Scientist: A tyrosine on one of the target's helices meets both helices of this 66-residue minibinder. The target is bacterial 2-C-methyl-D-erythritol 2,4-cyclodiphosphate synthase.

The target sequence is MIRIGFSKDVHPLVEGEKLLIGGIEIEHYKGSSGYSDGDCLLHAIAESILGALALGDLGKFFPDDNPKYKDYDSKLILKEVFDYVQGKGYEISNLDCMISLQKPKLRPYINGMREVIAGILKCDIKRVSIKATTHEGLGFVGEEKGILCEAIVLLERSDFIYD

The starting binder is GKLKRLRKAFKVFRKRMRQLQRATDRLIELVDEGSPEVMKAKAKVHKAAAKMIKAQKVYKKAKAEV

Co-folded model of the target and the binder:
Amino acid sequence: MIRIGFSKDVHPLVEGEKLLIGGIEIEHYKGSSGYSDGDCLLHAIAESILGALALGDLGKFFPDDNPKYKDYDSKLILKEVFDYVQGKGYEISNLDCMISLQKPKLRPYINGMREVIAGILKCDIKRVSIKATTHEGLGFVGEEKGILCEAIVLLERSDFIYD
Amino acid sequence: GKLKRLRKAFKVFRKRMRQLQRATDRLIELVDEGSPEVMKAKAKVHKAAAKMIKAQKVYKKAKAEV
């Protein structure tokens, strides 16, 4: 059994906020804002997984009106969502991500993000692909007003194990 | 012997997997209903997942020894 999921997430970039992407804090004068810790990439990944399982969106499981989730660590969100993957009998086959961010350059951080994510998802790092791009100075990404993260996940289950 | 340990490890692994499946299905029902019991159900899924992972490691080790 194979299932595919997709999601995207957008966060404003605000001076004085921490920039957390893929579980890695990146030194920069702007950071992402949100109800949780603002990690746009982990949110997109978690929601793509919920989509692959046809469970709805992230707000259904982690609502913004629950004070427990204020400033909540997005790595814990992803870990809980991975528990659902295992509860449905699936494994991560592969995960592909795109980070659209004008500055700073993300190349030095990409492999660290892959390690964090693969560790949470209990999969080989080769199954986690992360790419970064600018928007050439155009639009809200190019004008450094926001970050866009997108994720596509493929889940795989052997019906053989559950008969 | 080694075959007996493998059979026992597999039985425990299947039991823990079924427990995790039931806990996950129950959590999803409670989320869909908007139940106040969702947080307790999340904790049960987390505990069941940890037990399943432990049982899976034991099973894989026993399988490799055979």

Colleague: That is the target's Tyr84, which touches binder Thr24 and Leu27 on the first helix and Val45 on the second. All the structures here are computer models, and the effects on binding are predicted from them rather than measured. Each design is compared with its parent, the best design up to that point.

Scientist: What happens to binding when the binder carries A49L?

Colleague: It is predicted to deteriorate. Ala49, on the second helix, rests against the target's Asp83, and with leucine there is no reliable bound arrangement. The spot may be too tight for the larger side chain.

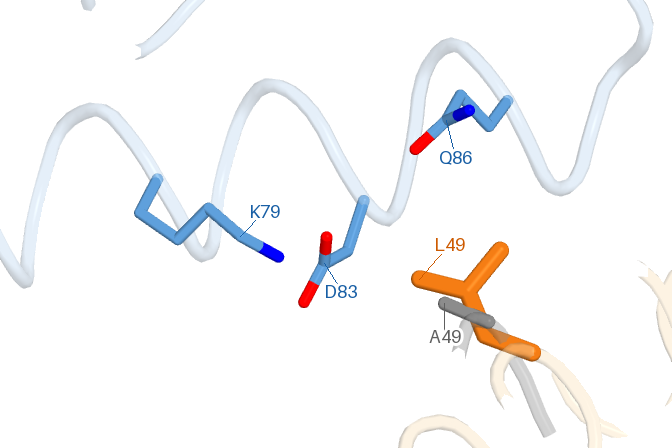
A49L and target Lys79, Asp83 and Gln86, with the old side chain gray, the new one orange and target residues blue. The close-ups each come from a single predicted structure, whose polar contacts are dashed; the text counts only contacts that most of the models share.

Scientist: Does L27Y push affinity up or down?

Colleague: Down, by prediction. Leu27 lies against the target's Tyr84, while the tyrosine variant has no convincing placement. Perhaps a long, rigid ring fits poorly there.

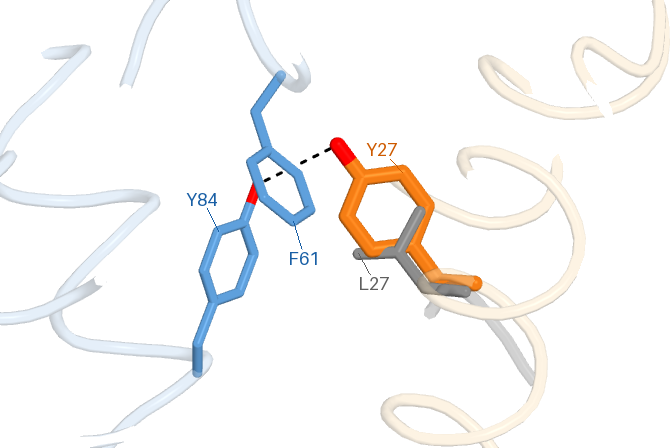
L27Y beside target Phe61 and Tyr84.

Scientist: Gain, loss or no change from M17H?

Colleague: A predicted gain, and this becomes the parent. Met17, on the first helix, only grazes the target's Gln86. Histidine hydrogen-bonds to that residue's backbone and contacts target Ile161, so its polar ring plausibly anchors a loose spot. Binder Arg18 also gains a salt bridge to target Asp163.

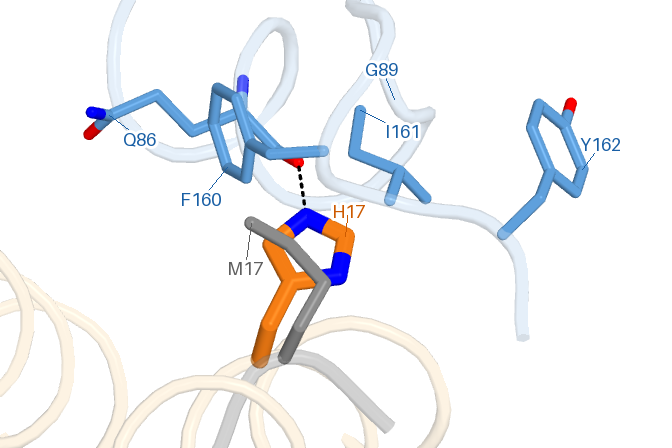
M17H with target Gln86, Gly89, Phe160, Ile161 and Tyr162.

Scientist: Is I28D a downgrade from that parent?

Colleague: Yes, a large one in the predictions. Ile28, on the first helix, nestles against the target's Leu55, and with aspartate no dependable complex emerges. Burying a charge against that hydrophobic surface is probably costly.

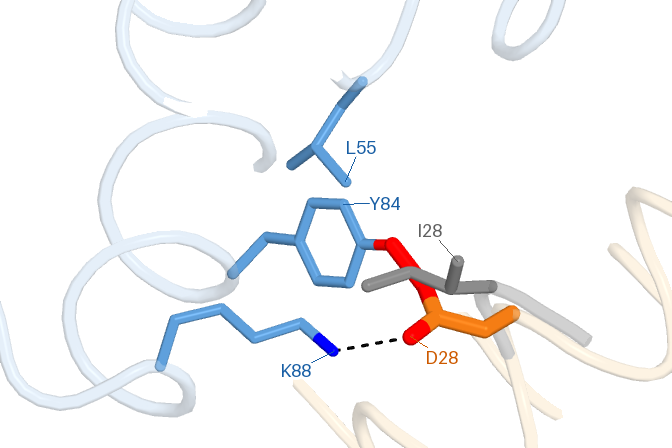
I28D near target Leu55, Tyr84 and Lys88.

Scientist: How does binding respond to K42Y?

Colleague: It is expected to deteriorate sharply. From the second helix, Lys42 forms a salt bridge with the target's Glu80 and hydrogen-bonds to its Tyr69 and the backbone of its Phe61. The variant cannot be placed with confidence, presumably because tyrosine cannot stand in for the charged amino group linking those partners.

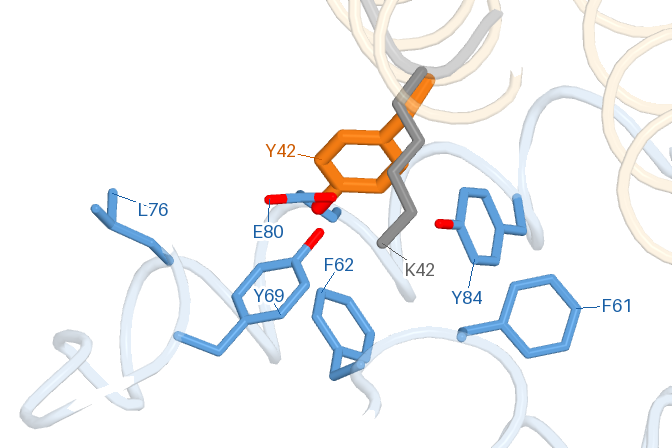
K42Y laid onto the parent's pose, with target Phe61, Phe62, Tyr69, Leu76, Glu80 and Tyr84.

Scientist: Which way does I53L move affinity?

Colleague: Neither way, the predictions suggest, so isoleucine stays. Ile53, on the second helix, skims the target's Gln86, and leucine only brushes that residue and target Lys122. The binder's Arg18 salt bridge disappears, which hints that it matters little.

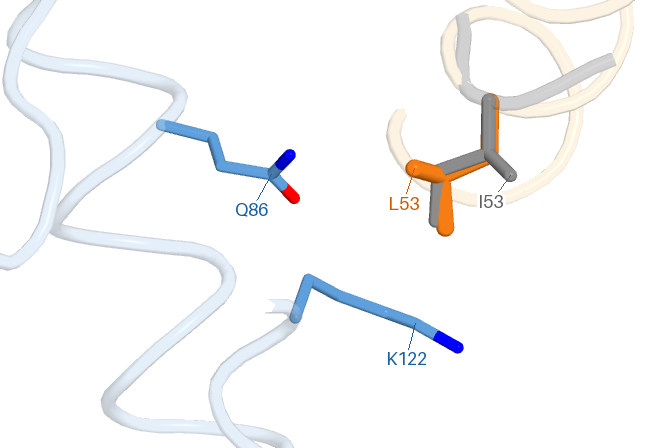
I53L beside target Gln86 and Lys122.

Scientist: Is M39V a gain, a loss or neither?

Colleague: A computed loss. Met39, on the second helix, lies against the target's Lys68 and Tyr69, whereas valine reaches only Lys68. The shorter reach may be responsible, though the binder's Arg18 bridge also goes.

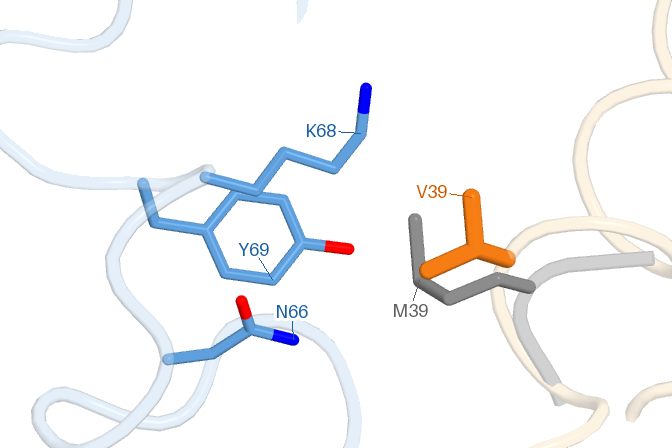
M39V with target Asn66, Lys68 and Tyr69.

Scientist: Should D25I count as a downgrade?

Colleague: Yes, a severe one is predicted. Asp25, on the first helix, pairs with the target's Lys88. Isoleucine cannot answer that positive charge, which may be why the variant finds no trustworthy fit.

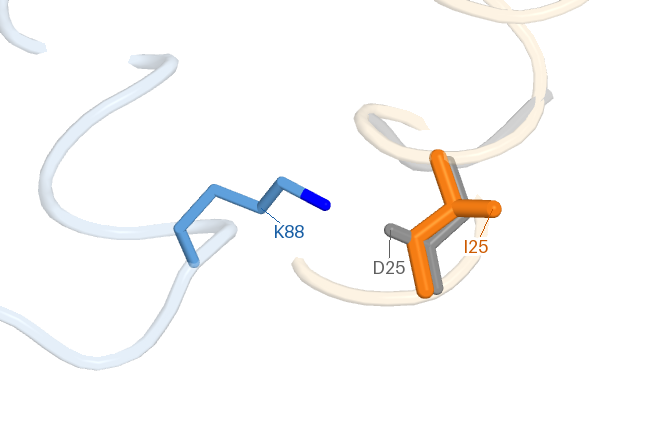
D25I laid onto the parent's pose, beside target Lys88.

Scientist: What happens with T24N and K42Y together?

Colleague: Predicted binding deteriorates greatly. In the parent, Thr24 sits against the target's Tyr84 and Gly87, and Lys42 holds its polar network. The variant has no reliable placement. K42Y is very damaging alone, so this tells us little about T24N.

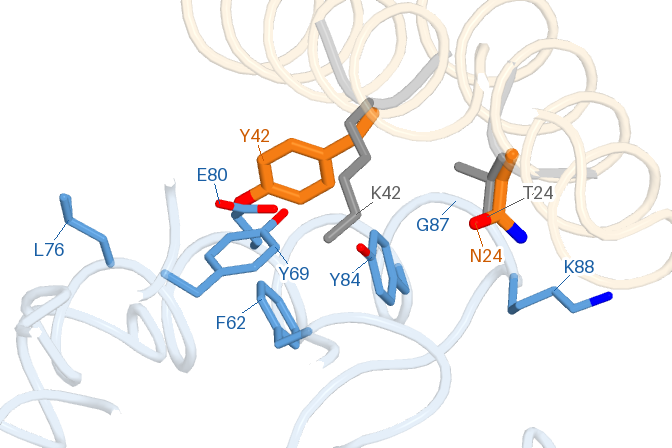
T24N and K42Y laid onto the parent's pose, with target Phe62, Tyr69, Leu76, Glu80, Tyr84, Gly87 and Lys88.

Scientist: Would Q21H raise affinity or lower it?

Colleague: Neither, as modelled, and the parent stands. Gln21, on the first helix, hardly reaches the target's Gly87, while histidine hydrogen-bonds to its backbone. Binder Lys42 also gains packing against target Glu80. Losses may offset this: binder Arg18, Thr24 and Met39 lose their contacts with target Asp163, Gly87 and Tyr69, respectively.

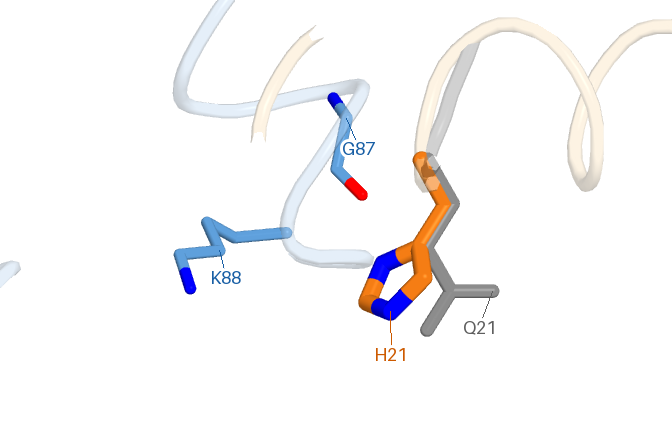
Q21H near target Gly87 and Lys88.

Scientist: Gain, loss or no change from T24N alone?

Colleague: A large predicted loss. Threonine fits against the target's Tyr84 and Gly87, but asparagine leaves the complex uncertain. It is more polar and lacks threonine's methyl group, so it probably suits this close packing poorly.

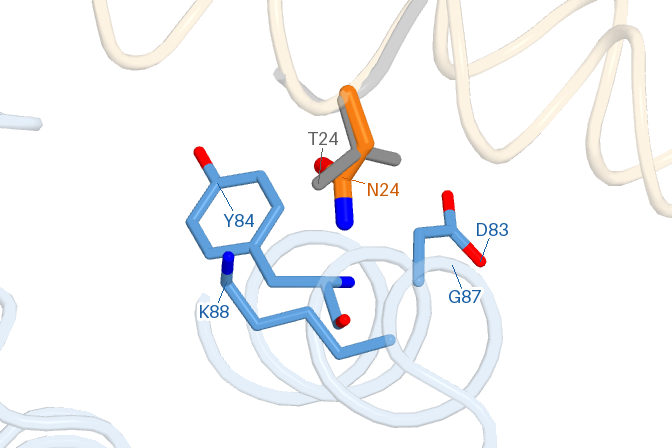
T24N with target Asp83, Tyr84, Gly87 and Lys88.

Scientist: Is I53D a step down from the parent?

Colleague: No, a large predicted upgrade, and it joins M17H in the new parent. Where isoleucine merely skims the target's Gln86, aspartate forms a salt bridge with its Lys122, though the binder's Arg18 bridge is lost. Since leucine makes no real difference here, the complementary charge is the likely reason.

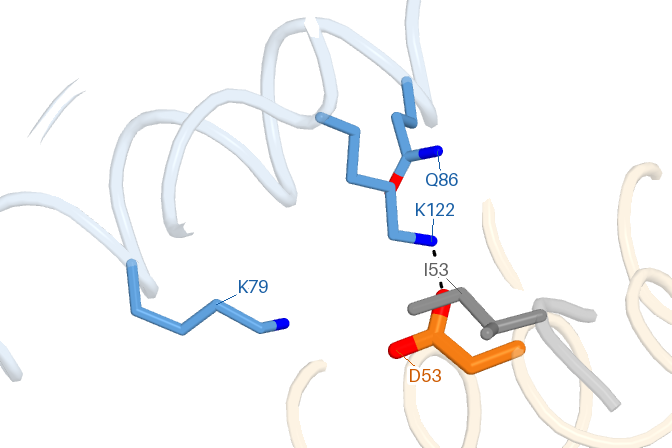
I53D beside target Lys79, Gln86 and Lys122.

Scientist: What does V45F do to binding?

Colleague: It is predicted to improve, and the replacement is kept. Valine contacts only the target's Tyr84, whereas phenylalanine spreads across its Glu80, Asp83 and Tyr84. Binder His46 also gains packing and a hydrogen bond with that glutamate. The broader coverage seems to outweigh binder Met52 loosening from target Gln86 and binder Asp53 approaching the like charge of target Asp83.

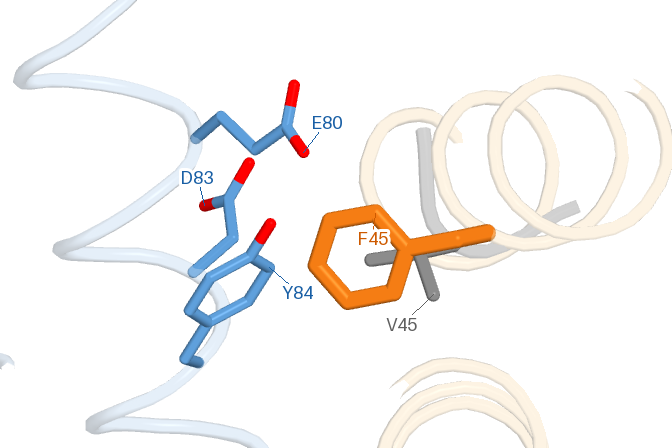
V45F with target Glu80, Asp83 and Tyr84.

Scientist: Do Q21G and M52F together push affinity up or down?

Colleague: Up, by prediction, and both carry forward. Glycine gives up most of Gln21's contact with the target's Gly87, which binder Thr24 also stops packing against. On the second helix, Phe52 settles against target Gln86, which methionine only grazes in the parent. The ring may help, but neither replacement is tested alone.

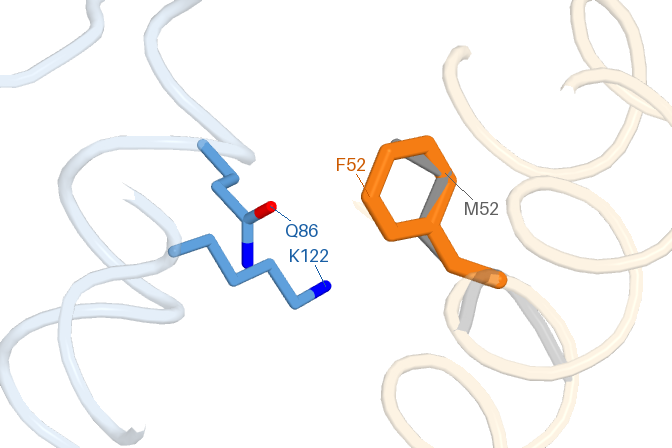
M52F near target Gln86 and Lys122.

Scientist: Gain, loss or no change from T24M with K63M?

Colleague: A large computed loss. Met24 keeps threonine's contact with the target's Tyr84 and adds its Gly87 and Lys88, but binder Ile28 loses target Phe61. Position 63, on the second helix, has no lasting target contact with either side chain. Bulk at 24 might disturb neighboring packing, though the two replacements cannot be separated.

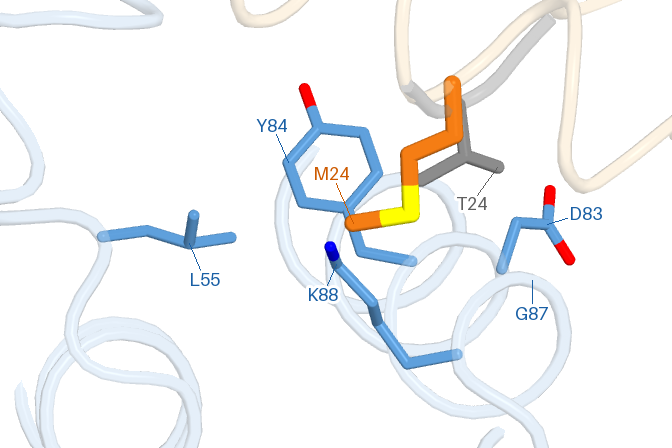
T24M with target Leu55, Asp83, Tyr84, Gly87 and Lys88.

Scientist: Should L27V be considered a downgrade?

Colleague: No, essentially a lateral move in the predictions, so leucine stays. Both side chains rest on the target's Tyr84. The position seems to tolerate a smaller aliphatic group better than tyrosine.

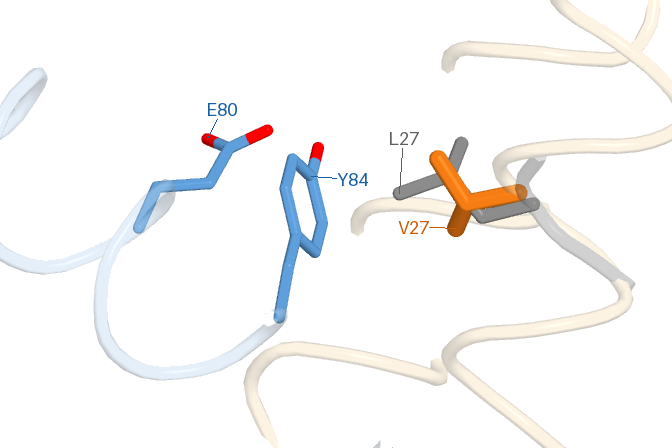
L27V beside target Glu80 and Tyr84.

Scientist: Which design comes out best overall?

Colleague: The one carrying M17H, Q21G, V45F, M52F and I53D. Its interface is modelled with confidence, and it is predicted to bind far better than the start.

Its sequence is GKLKRLRKAFKVFRKRHRQLGRATDRLIELVDEGSPEVMKAKAKFHKAAAKFDKAQKVYKKAKAEV

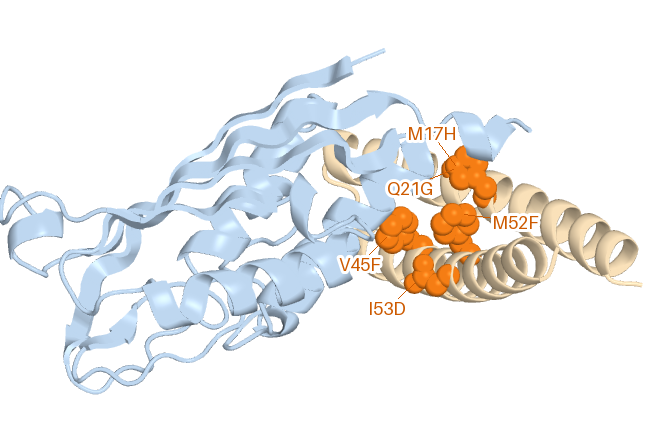
The final complex, with the target pale blue, the binder pale orange and side chains that differ from the start as orange spheres.

Scientist: So what does this target want from a binder?

Colleague: The predictions favor close packing around the target's Tyr84, using threonine at binder position 24, leucine or valine at 27 and phenylalanine at 45. Nearby, they favor hydrophobic Ile28 against target Leu55 and Phe61, small Ala49 against target Asp83, and methionine over valine at 39.

Around that patch, they favor matched polar partners: binder Asp25 for target Lys88, Lys42 for target Glu80, Asp53 for target Lys122, and His17 for the backbone of target Gln86. Binder Gly21 and Phe52 have support only as a pair.

They argue against tyrosine at 27, leucine at 49, aspartate at 28, and asparagine or possibly methionine at 24, and against trading the charges at 25 and 42 for bulky neutral side chains.